# Fitting a minibinder to a phasin domain-containing protein

A glutamine stands out among the leucines, valines and methionines of this binding site, a polar side chain on a largely hydrophobic, helical surface. The target is a phasin domain-containing protein from Gammaproteobacteria, and the binder is a three-helix miniprotein of 79 residues. All structures and outcomes here come from a prediction model rather than from measurement, so real binding may differ.

Target sequence: MYAKIFEDMQANMKQAFDAKSYDVAIKPMTDLFEINKATVEALAEQQAALAKELVQGAMEQAKVLSGEKDMAAVIESQKSYLQGLQARLIDAAKASQETLAKSREEATVIVKGTIETVTKH

Starting binder sequence: MSKKEKKMKKLIKELIKLAARFDFALVKGLVTGDEDAKREAKRLAPEAIKVFGKLEGDDEEVIDEIKAVFSSVIELLDA

The predicted pose of the binder on its target:
């Protein structure tokens, strides 16, 4: 979907500008779009994996609780489950933050390289 | 079966039901962002804590620990 829209934009802009202006202006935009697309895909995969783990954990916890006959076991099992769920969500947030930080770093390299190219005359 | 044992078994069954409902509402709210699921999880937490209190009697340390655990996961709904 995005690839076709992007190809159409490239073709139109290339006809409007000479080849050097196209490479300076369009290539960095293409690279930034690909970084953004890869970032969205990575975050979506992380969220899908997290959702699967959380649902499976809730189902397993329901099975554990249904088998408990002792109050202390019910209390400890539920406490451990909720603490584990919190820890997993914290780890997932860290992974998402790392993905975003990597994307910002990659985008910064592209932007700095473009500025350097343009100012080089 | 003694009256105390019958009351205890009833409370354990009630806690299990509340805990399971809370866990699924919490996960649904976290995964989907469903505001009704988030409200349900927030509603069920104090009910479950109350049943925990009845089962533990007046053990304030255990009750406070359970409250802290519920509070910490409820905050995740608003992140």
């Amino acid at each position: 979907m995005y690839a076709k829209i992007f190809e159409d934009m490239q073709a139109n802009m290339k006809q409007a500008f000479d080849a050097k202006s196209y490479d300076v202006a369009i290539k960095p935009m293409t690279d930034l779009f690909e970084i953004n697309k890869a970032t969205v895909e990575a975050l979506a995969e992380q969220q899908a994996a997290l959702a699967k783990e959380l649902v499976q954990g809730a189902m397993e916890q329901a099975k554990v609780l249904s088998g408990e006959k002792d109050m202390a076991a019910v209390i400890e099992s539920q406490k451990s489950y909720l603490q584990g769920l919190q820890a997993r969500l914290i780890d997932a947030a860290k992974a998402s933050q790392e993905t975003l930080a990597k994307s910002r770093e990659e985008a910064t390299v592209i932007v700095k390289g473009t500025i350097e190219t343009v100012t080089k005359h | 079966m003694s009256k105390k044992e019958k009351k205890m078994k009833k409370l354990i069954k009630e806690l299990i039901k509340l805990a399971a409902r809370f866990d699924f509402a919490l996960v649904k709210g976290l995964v989907t962002g469903d505001e009704d699921a988030k409200r349900e999880a927030k509603r069920l937490a104090p009910e479950a804590i109350k049943v925990f209190g009845k089962l533990e009697g007046d053990d304030e340390e255990v009750i406070d620990e359970i409250k802290a655990v519920f509070s910490s996961v409820i905050e995740l709904l608003d992140a």

The glutamine is target Q78, which starts out hydrogen-bonded to binder D23. Binder helix 1 lies across the site, and helix 3 runs beside the target stretch from K79 to L89. Each variant is made from the best design so far, called the template, and is compared with it.

## 1. Position 50

What does K50→E, a charge reversal in binder helix 2, do?

It makes the design more likely to bind, by the model, and E50 enters the template. Neither the lysine nor the glutamate keeps a consistent contact with the target. The binder's pose shifts, perhaps in response to the altered charge, but the contacts do not explain the gain.

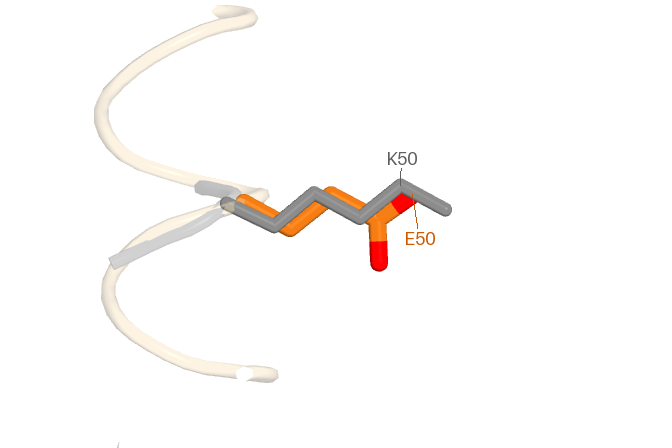
K50→E, with the old side chain gray and the new one orange; target residues, blue in the close-ups, are too distant to appear here. In every panel, a dashed line is a polar contact in that particular model; the text goes by what most predictions agree on, which may be fewer bonds.

## 2. Positions 19 and 31

How does A19→M/V31→F, which enlarges two side chains in helix 1, fare?

The model finds this variant far less likely to bind, and it is dropped. In the template, binder A19 rests against target Q78, and binder V31 against target A51 and L54. The variant cannot be placed reliably on the target. Crowding is a plausible cause, though neither swap can be blamed separately.

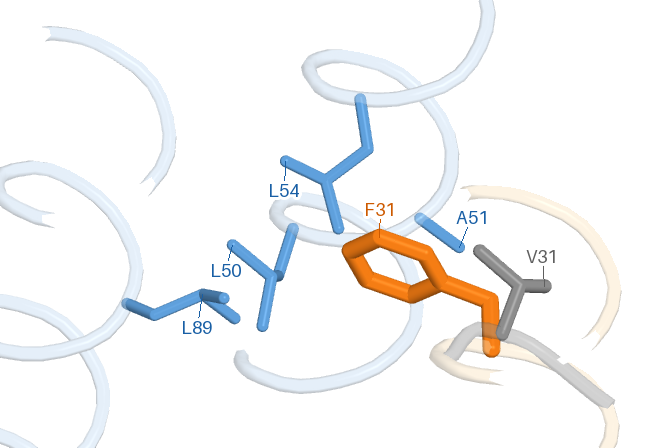
V31→F, overlaid on the earlier design's pose beside target L50, A51, L54 and L89.

## 3. Position 58

What follows from D58→I, in the loop between binder helices 2 and 3?

Binding becomes far less likely in the prediction, so the template stands. The aspartate has no lasting contact with the target, yet with isoleucine the model finds no convincing arrangement of the complex. No lost contact accounts for this, and an effect on the loop's shape is only a guess.

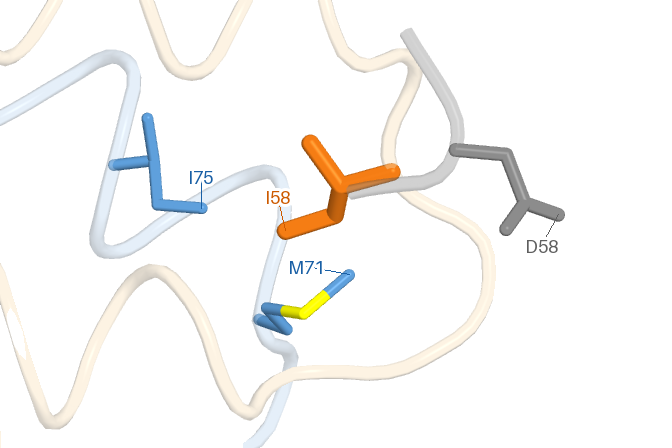
D58→I, overlaid on the earlier design's pose near target M71 and I75.

## 4. Position 16

What happens with I16→K, which puts a positive charge in helix 1?

By the model, the variant is far more likely to bind, and it becomes the template. The isoleucine lies against target L65 and V74. Lysine keeps those contacts, adds target S66, and hydrogen-bonds to the backbone of L65, S66 and E68.

A target helix gives way to a loop here, and such helix ends expose backbone carbonyl oxygens. The lysine probably caps them with its amino group while its long carbon chain preserves the packing.

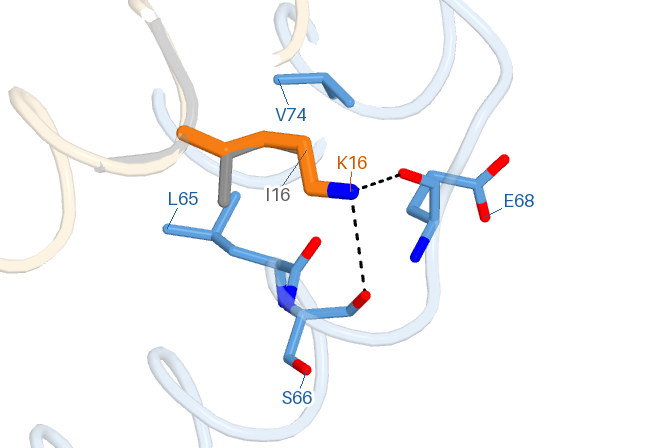
I16→K among target L65, S66, E68 and V74.

## 5. Position 12

Does I12→Q, a polar swap in helix 1, alter the outlook?

The modelled chance of binding is about the same, and I12 stays. Glutamine leans on target M71 just as isoleucine does, which suggests that this contact need not be fully hydrophobic. Binder L15 parts from target V74, and binder K16 loses its hydrogen bond and packing with target S66, at no evident cost.

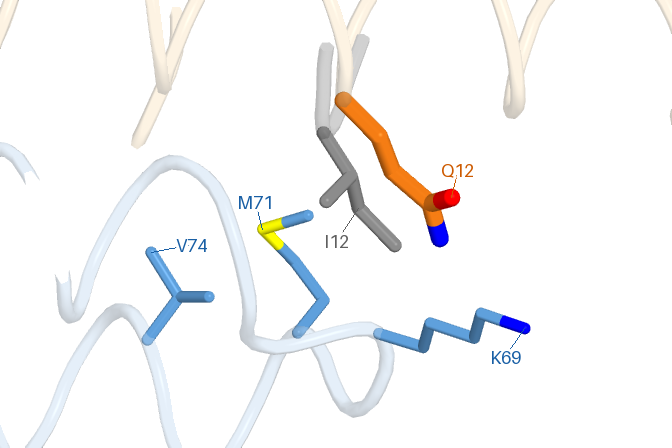
I12→Q near target K69, M71 and V74.

## 6. Position 16

Where does the charge reversal K16→E leave the design?

It is less likely to bind, by the model, so the lysine remains. Glutamate still touches target L65, but loses the backbone hydrogen bonds and the packing against target S66 and V74. A carboxylate cannot donate hydrogen bonds to carbonyls, and its negative charge probably suits this helix end poorly.

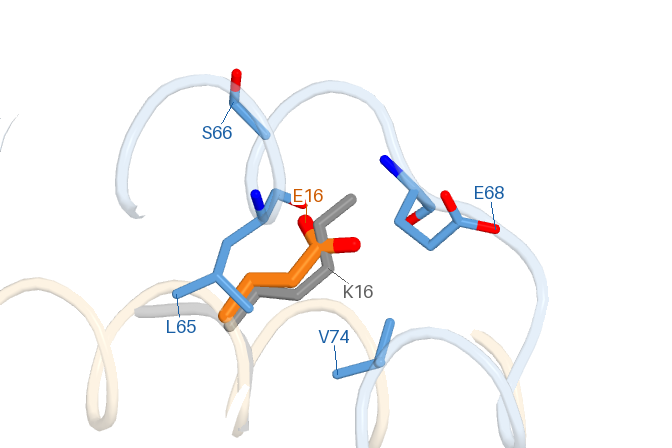
K16→E beside target L65, S66, E68 and V74.

## 7. Positions 20 and 70

What comes of A20→I/F70→Y, with one swap in helix 1 and one in helix 3?

The pair makes binding more likely in the model, and both swaps join the template. Binder A20 only grazes target L65, whereas isoleucine settles against A62 and L65. Tyrosine keeps the phenylalanine's contact with target L82, and also packs against and hydrogen-bonds to target Q78.

Elsewhere, binder I66 meets Q78 and binder S72 gains a hydrogen bond to target Q86, while binder F52 and E56 leave target I75. Filling a hydrophobic gap and giving Q78 another polar partner could both help, but their contributions cannot be separated.

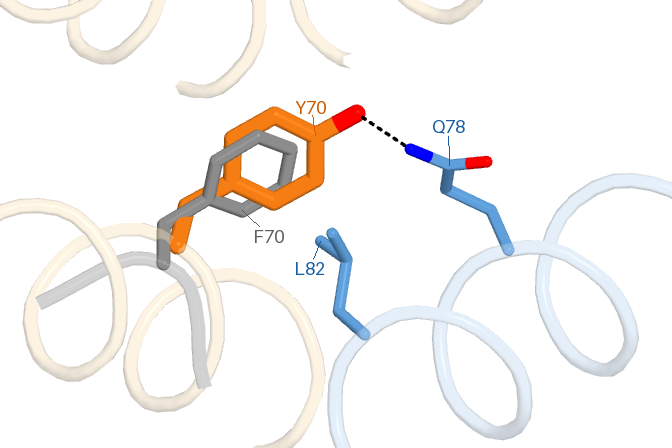
F70→Y with target Q78 and L82.

## 8. Position 58

How does the loop swap D58→I behave on the current template?

The variant is predicted to be about as likely to bind, and it is not kept. Aspartate brushes target M71 and I75, while isoleucine sits against both and against A72. The same swap is very damaging in variant 3, so the swaps adopted since may steady the interface enough to tolerate it.

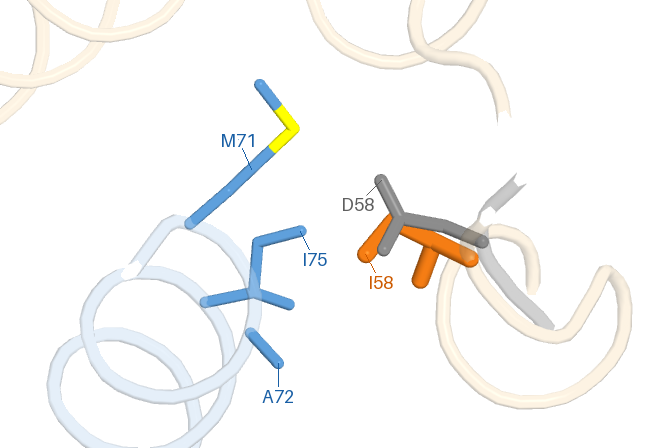
D58→I beside target M71, A72 and I75.

## 9. Position 62

What is the effect of V62→L in helix 3?

The model sees little change in the likelihood of binding, and V62 stays. Valine scarcely reaches target I75, whereas the longer leucine meets target A72, I75, E76 and K79. Extra contact alone evidently does not guarantee a better prediction.

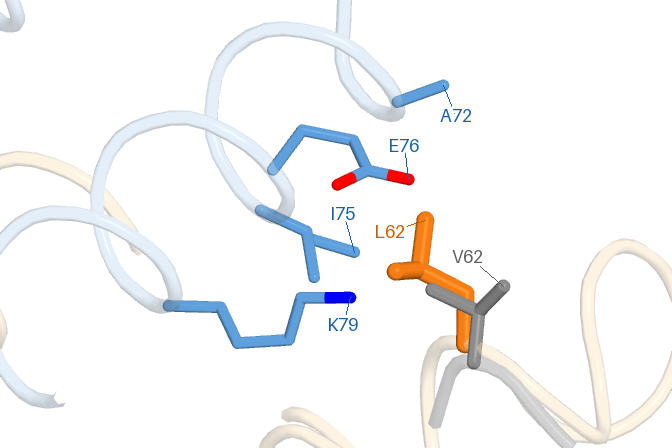
V62→L near target A72, I75, E76 and K79.

## 10. Position 31

How does V31→I, in helix 1, compare with the template?

The two are about equally likely to bind, by the model, and valine is retained. Both side chains rest on target A51 and L54. The extra carbon seems to fit, but it finds no new partner, and binder V27 loses touch with target A58.

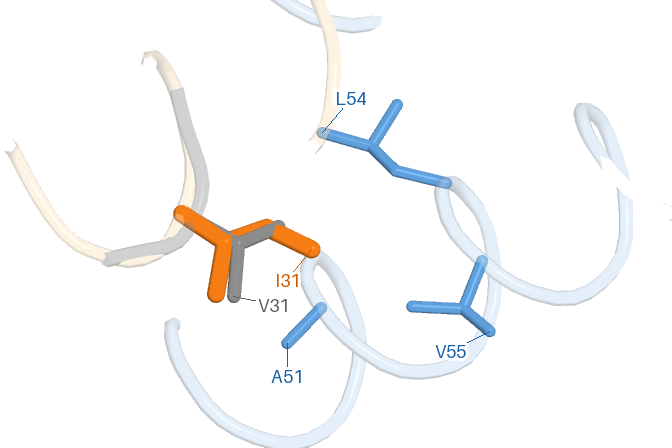
V31→I with target A51, L54 and V55.

## 11. Position 65

What does E65→D, which shortens an acidic side chain in helix 3, bring about?

Binding is roughly as likely as before in the prediction, so E65 remains. Glutamate forms a salt bridge with target K79, which aspartate only just reaches. That bridge appears to contribute little, as is common where water competes for the charges.

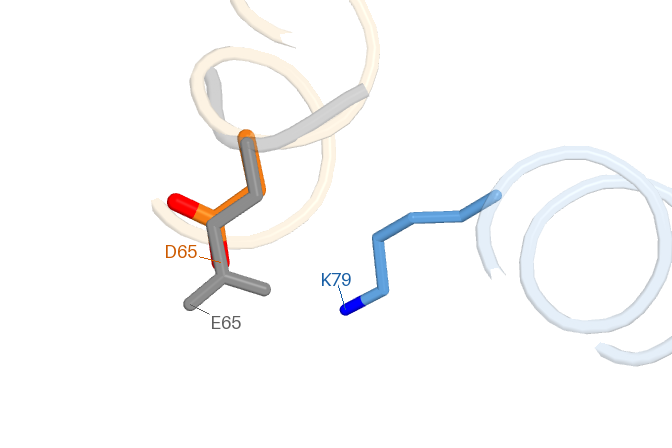
E65→D opposite target K79.

## 12. Positions 12 and 65

What happens when two earlier swaps are combined as I12→Q/E65→D?

By the model, the design is about as likely to bind, and neither swap is adopted. Binder Q12 maintains the contact with target M71, and this time D65 does form the salt bridge with target K79.

Binder F52 gains contact with target I75, binder V69 replaces I66 against K79, and binder K16 stops packing against target S66 and V74. These rearrangements may be minor or may offset one another.

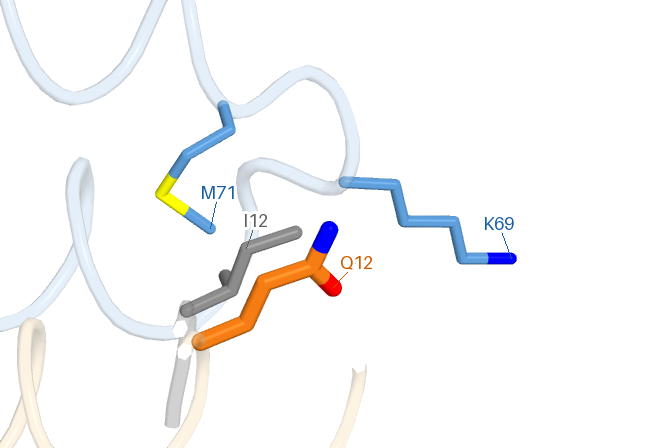
I12→Q next to target K69 and M71.

## 13. Position 72

Does S72→T, adding a methyl group in helix 3, matter?

The predicted likelihood of binding holds about level, and serine stays. Serine hydrogen-bonds to target Q86, while threonine makes only a glancing contact with it. The bond, which arrives with variant 7, therefore looks dispensable.

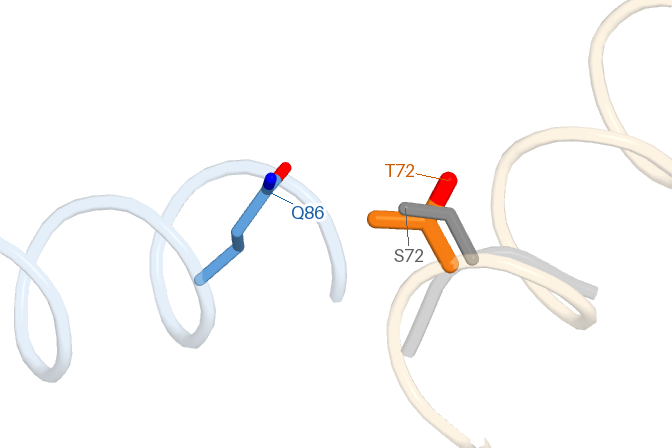
S72→T beside target Q86.

## 14. Position 16

How does the model respond to K16→L, a hydrophobic swap in helix 1?

It judges the variant less likely to bind, and the template keeps K16. Leucine nestles against target L65 and V74, but its side chain cannot hydrogen-bond to the target backbone. Binder F52 also gains target I75, and binder S72 loses its bond to target Q86.

Isoleucine, glutamate and leucine all fall short of lysine here, which points to its positively charged hydrogen-bond donor as the useful feature.

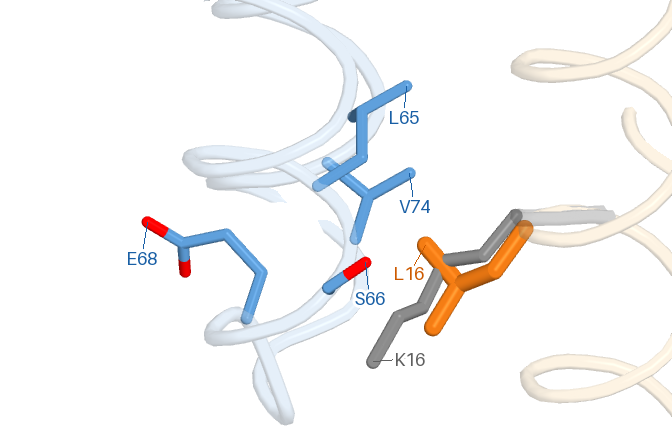
K16→L among target L65, S66, E68 and V74.

## 15. Position 55

What results from L55→F, in the loop after binder helix 2?

The chance of binding is essentially unchanged in the model, so L55 stays. The aromatic ring covers target M71 and I75, the same residues that leucine does, and may simply do the same job. Binder F52 picks up I75, while the bond between binder S72 and target Q86 disappears.

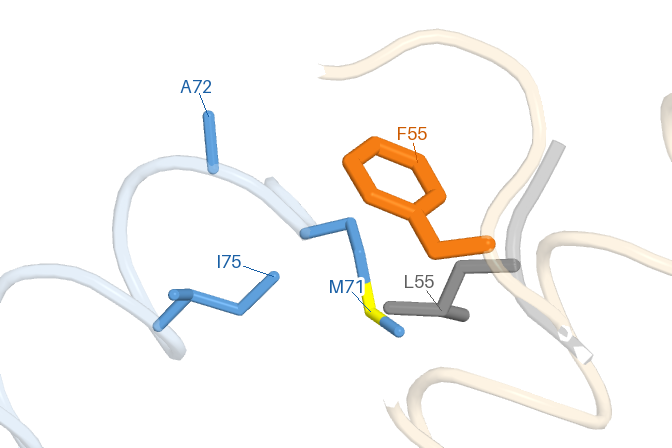
L55→F near target M71, A72 and I75.

## 16. Positions 30 and 55

How does L30→M/L55→V, changing helix 1 and that same loop, turn out?

It is about as likely to bind as the template, by the model, and is set aside. Binder L30 touches target L89, and the flexible methionine extends to L54 and L85 as well. The shorter valine keeps target M71 but loses I75. The swaps could each be neutral, or they could cancel.

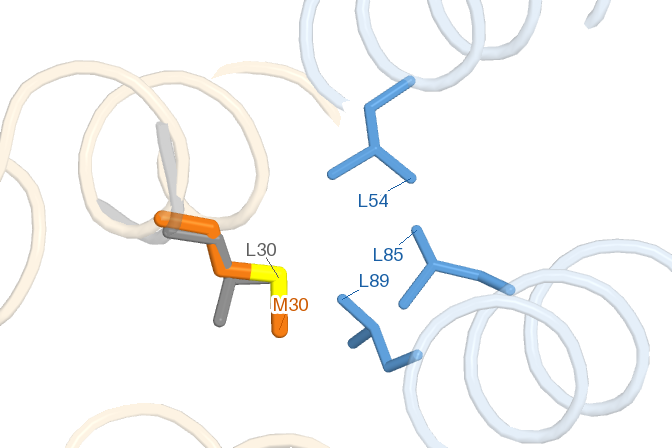
L30→M with target L54, L85 and L89.

## 17. Positions 12 and 19

What does I12→Q/A19→I, with both swaps in helix 1, do to the design?

It leaves the computed likelihood of binding much the same, and the template is unchanged. Binder Q12 again rests on target M71. Isoleucine at 19 keeps the alanine's contact with target Q78 and adds L65, while binder K16 loses its hydrogen bond to target S66 and its packing with S66 and V74.

Position 19 can thus accept a larger residue in this setting, so the outcome of variant 2 does not establish a need for alanine.

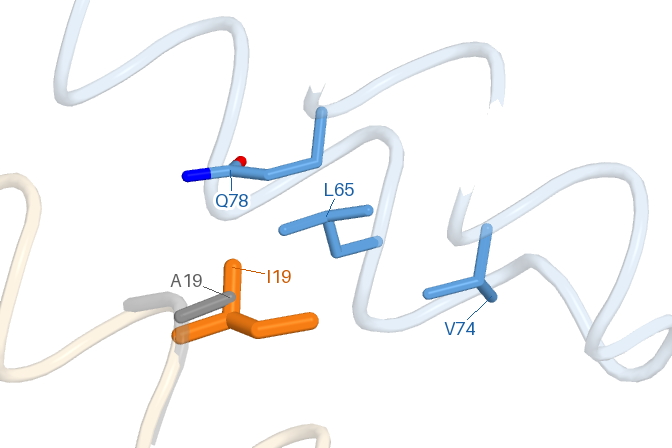
A19→I beside target L65, V74 and Q78.

## The resulting design

The best design is variant 7, which carries I16→K/A20→I/K50→E/F70→Y. By the model, it is far more likely to bind than the starting binder, and its interface is predicted with confidence.

Final binder sequence: MSKKEKKMKKLIKELKKLAIRFDFALVKGLVTGDEDAKREAKRLAPEAIEVFGKLEGDDEEVIDEIKAVYSSVIELLDA

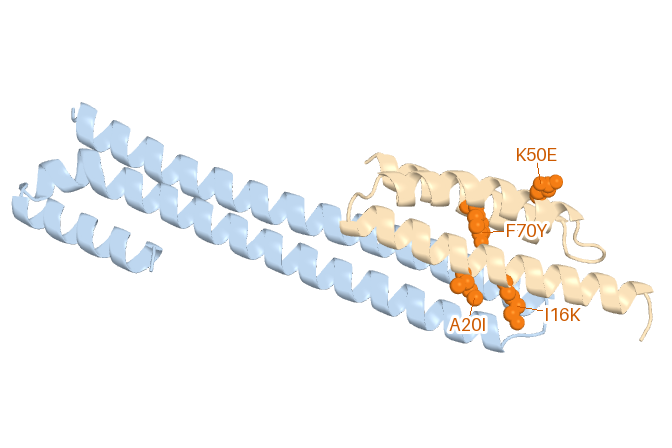
The whole final complex, with the target pale blue, the binder pale orange and the side chains that differ from the start as orange spheres.

## What this target wants from a binder

The predictions favor a broad hydrophobic face with well-placed polar groups. In binder helix 1, I20, F24, V27 and V31 cover the target helix from A51 to L65. Binder F22, L26 and L30, together with V69, V73 and L76 in helix 3, cover the target from L82 to L89. Most of these positions are never varied, so their roles are inferred from contacts.

The clearest preference is for lysine at binder position 16, where it can donate hydrogen bonds to the backbone at the end of a target helix. The model also favors isoleucine at 20 together with tyrosine at 70, which joins binder D23 in hydrogen-bonding to target Q78. Glutamate at 50 helps for reasons the contacts do not reveal.

Binder positions 12, 55, 62, 65 and 72 tolerate the swaps tried, without predicted benefit. The predictions argue against acidic or purely hydrophobic residues at 16, and against pairing methionine at 19 with phenylalanine at 31. Aspartate is the safer choice at loop position 58, where isoleucine is harmless on one template and very damaging on another.